A phenylalanine on a strand, beside a helix bearing a threonine and a lysine, marked the site on our target, a FAS1 domain-containing protein from Actinomycetes. The binder was an antibody Fv, with heavy chain (HC) and light chain (LC) each numbered sequentially. Residues without a chain label belong to the target.

Target sequence: MPTGPGSVSGMAKDPVYVAASNNPRLTTLTQALSGRMNPDVNLVDTVNKGQFTLFAPTDQAFAKLDPATMDRFKTDGAFLNSLLTYHLVNGQLTPAQVDGVHQTLDANTTLTVTGTADSLKVNEAAVTCGGISTANAQLYMIDTVLMPPPGP

Starting antibody: VH: QVQLQQSGAEVKKPGESLKISCKGSGYTSTYYYIGWVRQMPGKGLEWMGIIYPYDSRTRYSPSFQGQVTISADKSISTAYMQWSSLKASDTAMYYCARELHFVLGISSKSSSDSKAIWGQGTMVTVSS VL: DIQMTQSPSTLSASVGDRVTITCRASQSINFFLAWYQQKPGKAPKLLIYQADSLESGVPSRFSGSESGTEFTLTISSLQPDDFATYYCQQALLGPITFGQGTKLEIK

Nothing here was measured: the structures were predicted, and every verdict on binding came from a model's assessment of the interface.

Initially, the LC surrounded that phenylalanine, Phe52, and nearby Thr46, Lys49 and Leu105, while the HC reached across to Asp76, Asn81 and Ser82. Each mutant was built on the best design so far, which we'll call the reference.

## HC 58, LC 28 and LC 93

HC p.Thr58Ile, LC p.Ser28Leu and LC p.Leu93Ile together left predicted binding about the same. Old and new residues alike only grazed the target at HC 58 and LC 28, while LC Ile93 rested on Gln103 as leucine had. We kept the starting design.

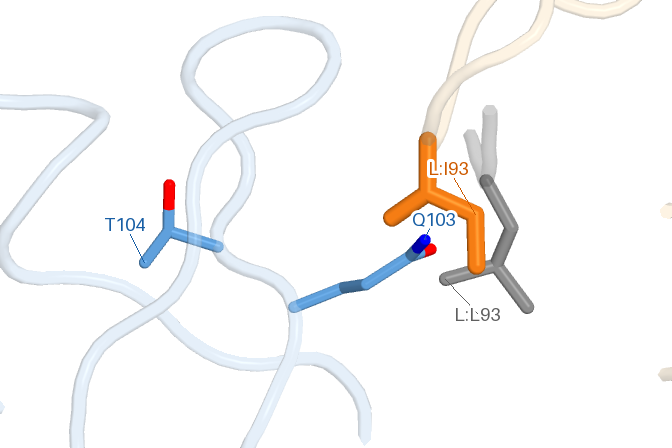
LC p.Leu93Ile is shown near Gln103 and Thr104, with the old side chain gray, the new one orange and target residues blue. Only one of the repeated predictions is pictured each time, with dashes for its possible hydrogen bonds; only those that persist from model to model count as bonds in the text.

## HC 52, HC 106 and LC 32

Combining HC p.Tyr52Phe, HC p.Ile106Gln and LC p.Phe32Thr was predicted to make binding far worse. The mutant had no reliable pose. It lacked the tyrosine hydroxyl available to Asp76, the isoleucine against Asn81 and Thr85, and the ring against Thr46, Phe52 and Leu105. We couldn't assign the blame to any one.

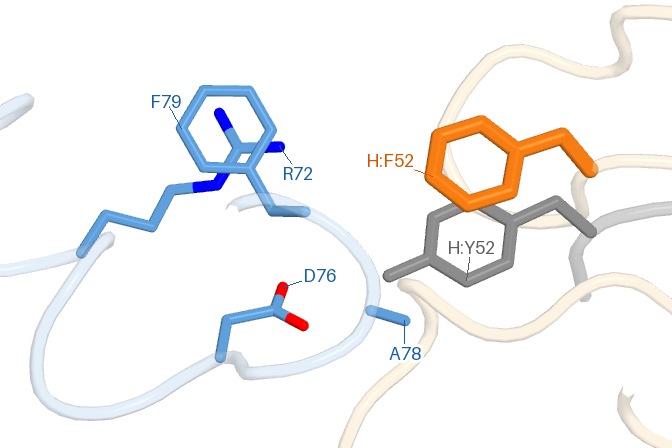
HC p.Tyr52Phe is shown with Arg72, Asp76, Ala78 and Phe79.

## HC 103

With HC p.Val103Leu, in CDR-H3, the antibody was predicted to bind better. Valine had made no consistent contact, and the longer leucine just brushed Asn81. So light a touch hardly explained the gain, but this mutant became the reference.

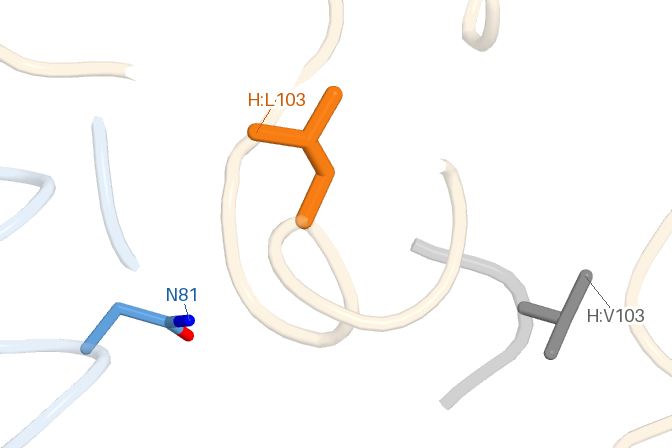
HC p.Val103Leu is shown near Asn81, with the old binder overlaid on the new pose.

## LC 32

LC p.Phe32Trp, in CDR-L1, was predicted to bind far worse. Phenylalanine had lain against Phe52 and Leu105; tryptophan kept Phe52 but traded Leu105 for Thr46. The salt bridge from HC Lys109 to Asp40 also disappeared. The larger ring probably fitted this hydrophobic patch poorly.

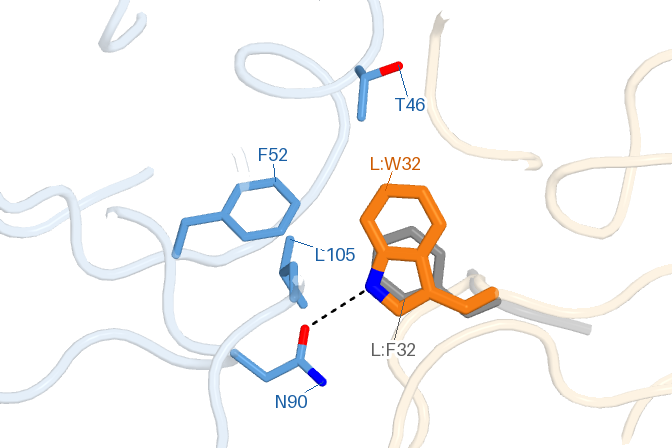
LC p.Phe32Trp is shown among Thr46, Phe52, Asn90 and Leu105.

## HC 105

HC p.Gly105Gln made no appreciable difference to predicted binding. The backbone of this CDR-H3 glycine had hydrogen-bonded to Asn81 and the Asn42 backbone, whereas glutamine merely skimmed Asp40 and Asn81. Why those losses cost so little was unclear. Glycine stayed.

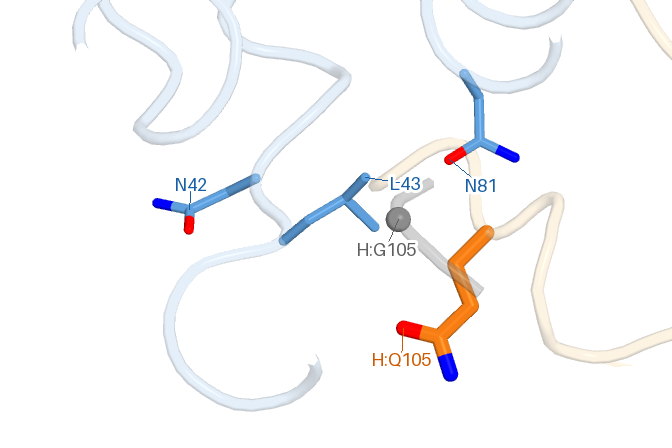
HC p.Gly105Gln is shown beside Asn42, Leu43 and Asn81.

## LC 31

Predicted binding held steady with LC p.Phe31Tyr. The original CDR-L1 ring had covered Thr46, Lys49, Gly50 and Phe52. Tyrosine kept Thr46 and Lys49 and added a hydrogen bond to the Thr46 backbone, perhaps offsetting the lost packing. The reference was unchanged.

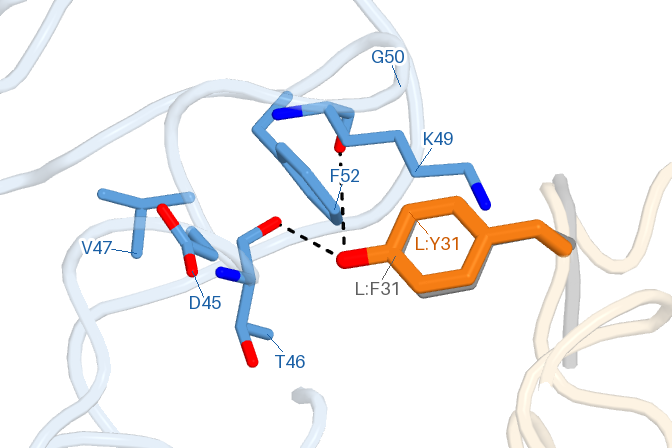
LC p.Phe31Tyr is shown with Thr46, Lys49, Gly50 and Phe52.

## LC 31 again

LC p.Phe31Arg was predicted to bind worse. Of the ring's partners, arginine retained only Lys49, and HC contacts with Arg72, Asp76 and Ser82 fell away too. A flexible, positive side chain beside a lysine was presumably a poor substitute for a flat aromatic face.

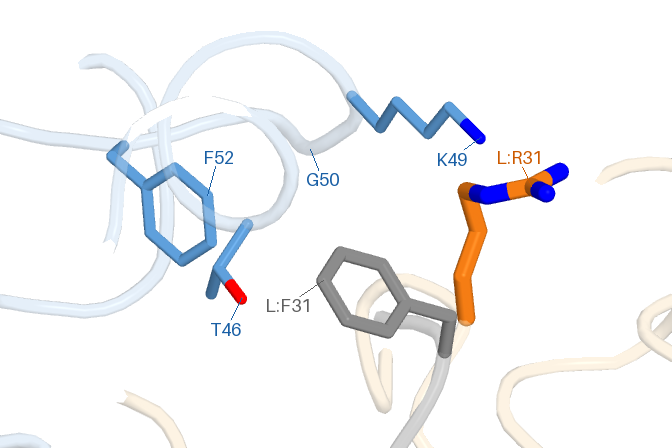
LC p.Phe31Arg is shown against Thr46, Lys49, Gly50 and Phe52.

## LC 28

The model predicted worse binding for LC p.Ser28Ala, in CDR-L1. Both residues only grazed Asn90, although distant CDR-H3 bonds to Asp40 and Asn42 vanished. Local contacts didn't explain this, and leucine here had been tolerated alongside other replacements, so we couldn't call the hydroxyl essential.

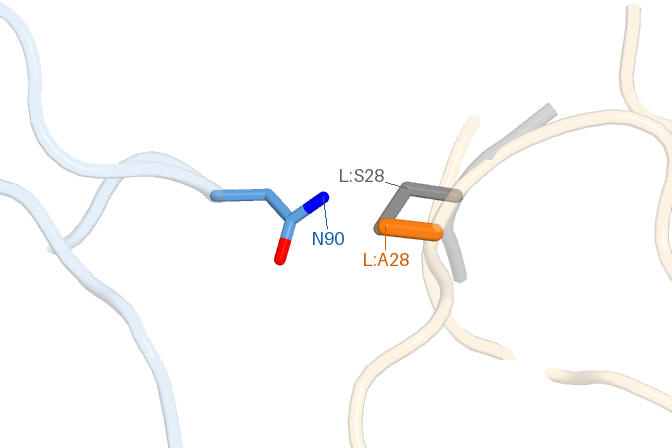
LC p.Ser28Ala is shown near Asn90.

## Back to LC 31

LC p.Phe31Leu also gave worse predicted binding. Leucine held on to Lys49 but let go of Thr46, Gly50 and Phe52. Taken with tyrosine and arginine, this suggested that the surface suited an aromatic ring, and that hydrophobicity alone was insufficient.

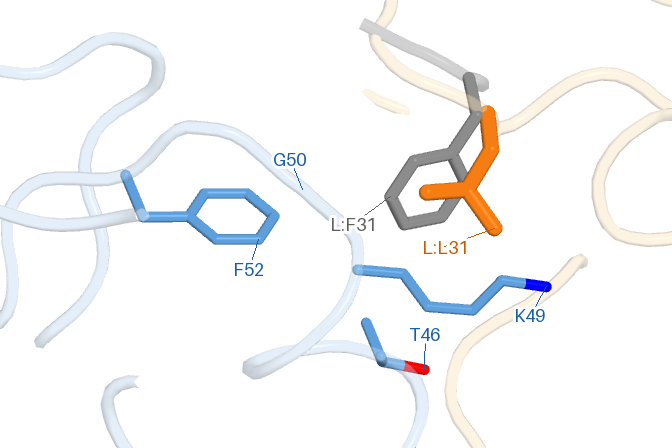
LC p.Phe31Leu is shown with Thr46, Lys49, Gly50 and Phe52.

## Back to LC 32

The LC p.Phe32Tyr mutant was predicted to bind worse. Tyrosine met Phe52 and Leu105 just as phenylalanine had, so the contacts offered no explanation. Remembering tryptophan, we might infer a snug site with little room for extra atoms, even a hydroxyl.

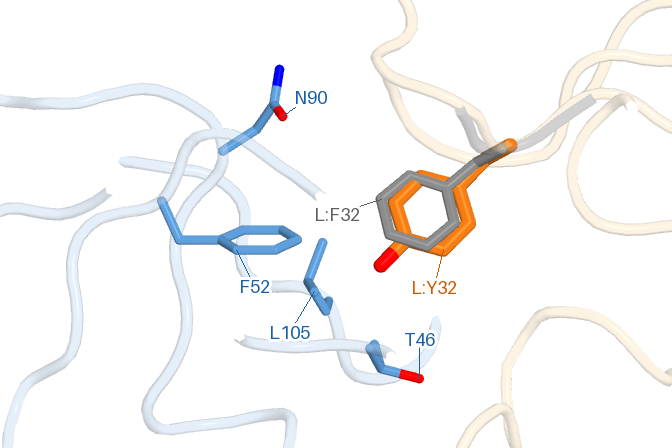
LC p.Phe32Tyr is shown among Thr46, Phe52, Asn90 and Leu105.

## Back to HC 105

For HC p.Gly105Ser, the prediction was worse binding. Glycine's backbone bonds gave way to glancing contacts with Asn42, Leu43 and Thr46, and neighbouring HC Ile106 switched from Asn81 to Asp40. Glutamine had shed the same bonds without penalty, so serine's particular rearrangement of the loop may have mattered more.

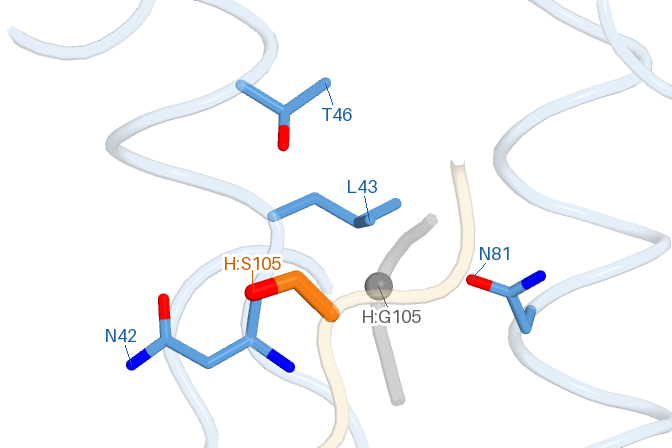
HC p.Gly105Ser is shown beside Asn42, Leu43, Thr46 and Asn81.

## LC 92

LC p.Leu92Phe, in CDR-L3, was expected to bind worse. The ring sat against Asn90 and Leu105, the same partners leucine had. A poorer match in shape was plausible, though the contacts didn't show it.

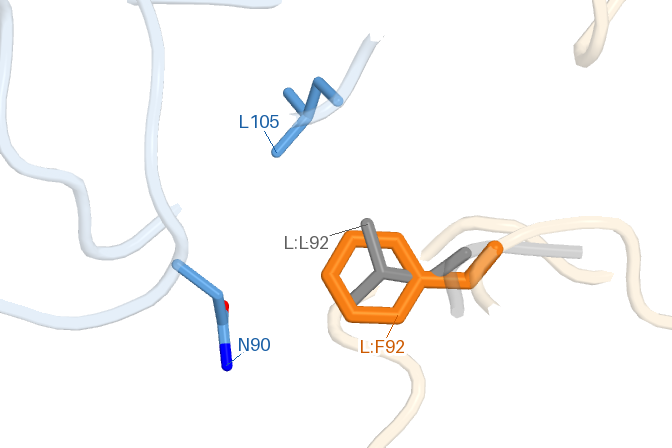
LC p.Leu92Phe is shown with Asn90 and Leu105.

## LC 94

Predicted binding was worse after LC p.Gly94Asp, also in CDR-L3. Glycine's backbone had hydrogen-bonded to Asn108; aspartate simply leaned on that residue, and LC Leu92 lost Leu105. A charge without a complementary partner may have unsettled the loop.

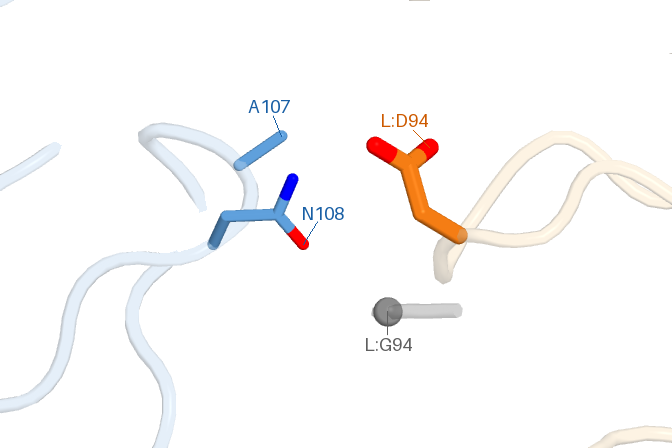
LC p.Gly94Asp is shown beside Ala107 and Asn108.

## Back to LC 92

LC p.Leu92Gln was predicted to bind far worse. Where leucine had nestled against Asn90 and Leu105, glutamine left the model without a dependable pose. Together with phenylalanine, this pointed to a need for both nonpolar character and leucine-like shape.

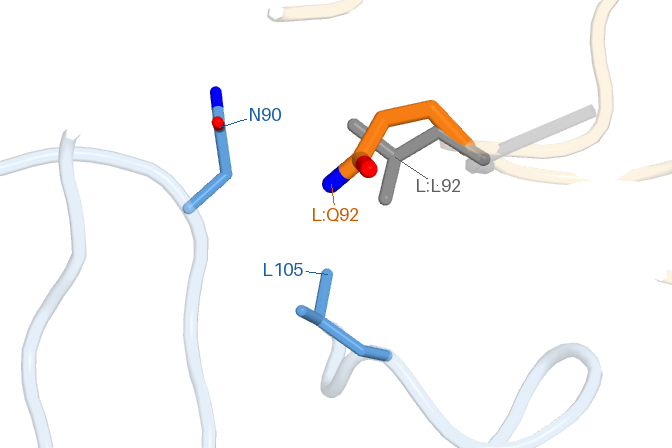
LC p.Leu92Gln is shown with Asn90 and Leu105.

## HC 52, HC 110 and LC 53

The combination of HC p.Tyr52Arg, HC p.Ser110Gly and LC p.Ser53Asn was predicted to bind better. In CDR-H2, tyrosine had rested on Ala78, while arginine lightly touched Ser82, Asp106 and Pro149. Neither serine had made steady contact; HC Gly110 now brushed Pro39 and Asp40, and LC Asn53 brushed Lys49.

The pose shifted as well. HC Ser29 gained a hydrogen bond to Asp76, HC Tyr31 moved from Asp76 onto Arg72 and Phe79, and HC Arg57 lost its bond to Ser82. No single replacement could take the credit, and all three entered the reference.

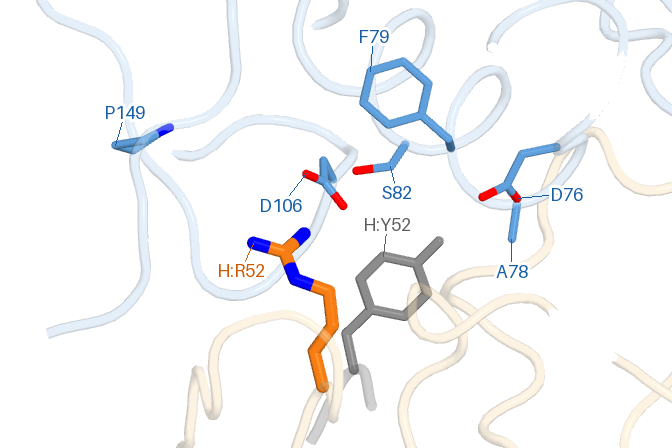
HC p.Tyr52Arg is shown with Asp76, Ala78, Ser82, Asp106 and Pro149.

## Back to LC 94

On this new reference, LC p.Gly94Leu was predicted to bind better. Glycine had by now only skimmed Gln103. With leucine, the backbones of both LC 94 and LC Leu92 hydrogen-bonded to Asn108, while HC Arg57 and HC Arg59 released it. An uncharged side chain may have settled the loop where aspartate had not, although the two were tried in different backgrounds. We kept it.

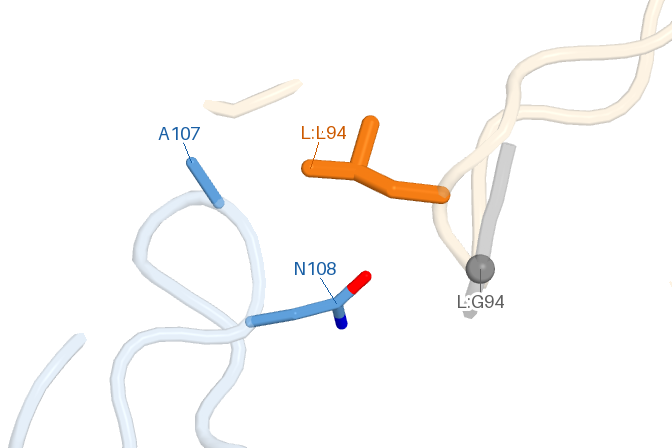
LC p.Gly94Leu is shown beside Ala107 and Asn108.

## What the target wanted

That mutant was the best overall, predicted to bind far better than the start, with a confidently modelled interface. It carried HC p.Tyr52Arg, p.Val103Leu and p.Ser110Gly, plus LC p.Ser53Asn and p.Gly94Leu.

Final antibody: VH: QVQLQQSGAEVKKPGESLKISCKGSGYTSTYYYIGWVRQMPGKGLEWMGIIRPYDSRTRYSPSFQGQVTISADKSISTAYMQWSSLKASDTAMYYCARELHFLLGISSKGSSDSKAIWGQGTMVTVSS VL: DIQMTQSPSTLSASVGDRVTITCRASQSINFFLAWYQQKPGKAPKLLIYQADNLESGVPSRFSGSESGTEFTLTISSLQPDDFATYYCQQALLLPITFGQGTKLEIK

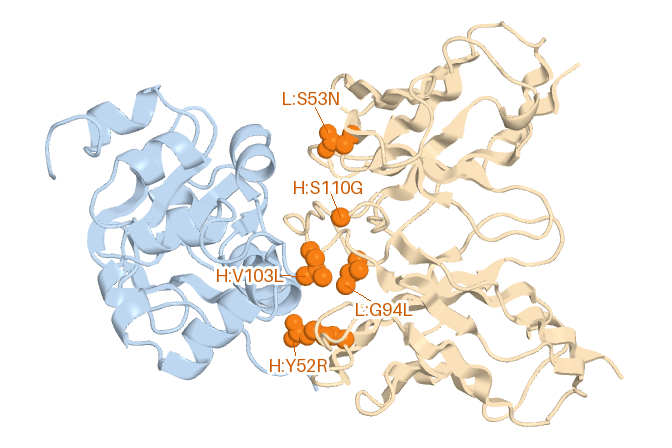
The final complex is shown with the target pale blue, the binder pale orange and side chains differing from the start as orange spheres.

The predictions favored close-fitting packing around Phe52 and Leu105: phenylalanine at LC 32, phenylalanine or tyrosine at LC 31, and leucine at LC 92. They also favored leucine at HC 103, and at LC 94, where the backbone met Asn108.

Polar contacts completed the final model, though their separate contributions were untested. LC Asp52 paired with Lys49, HC Arg52 now bonded to Ser82 and formed a salt bridge with Asp106, and the CDR-H3 backbone at HC Gly105 and HC Ser107 met Asn42 and Asp40.

The replacements to avoid, by these predictions, were larger rings at LC 32, arginine or leucine at LC 31, glutamine or phenylalanine at LC 92, aspartate at LC 94, alanine at LC 28 and serine at HC 105.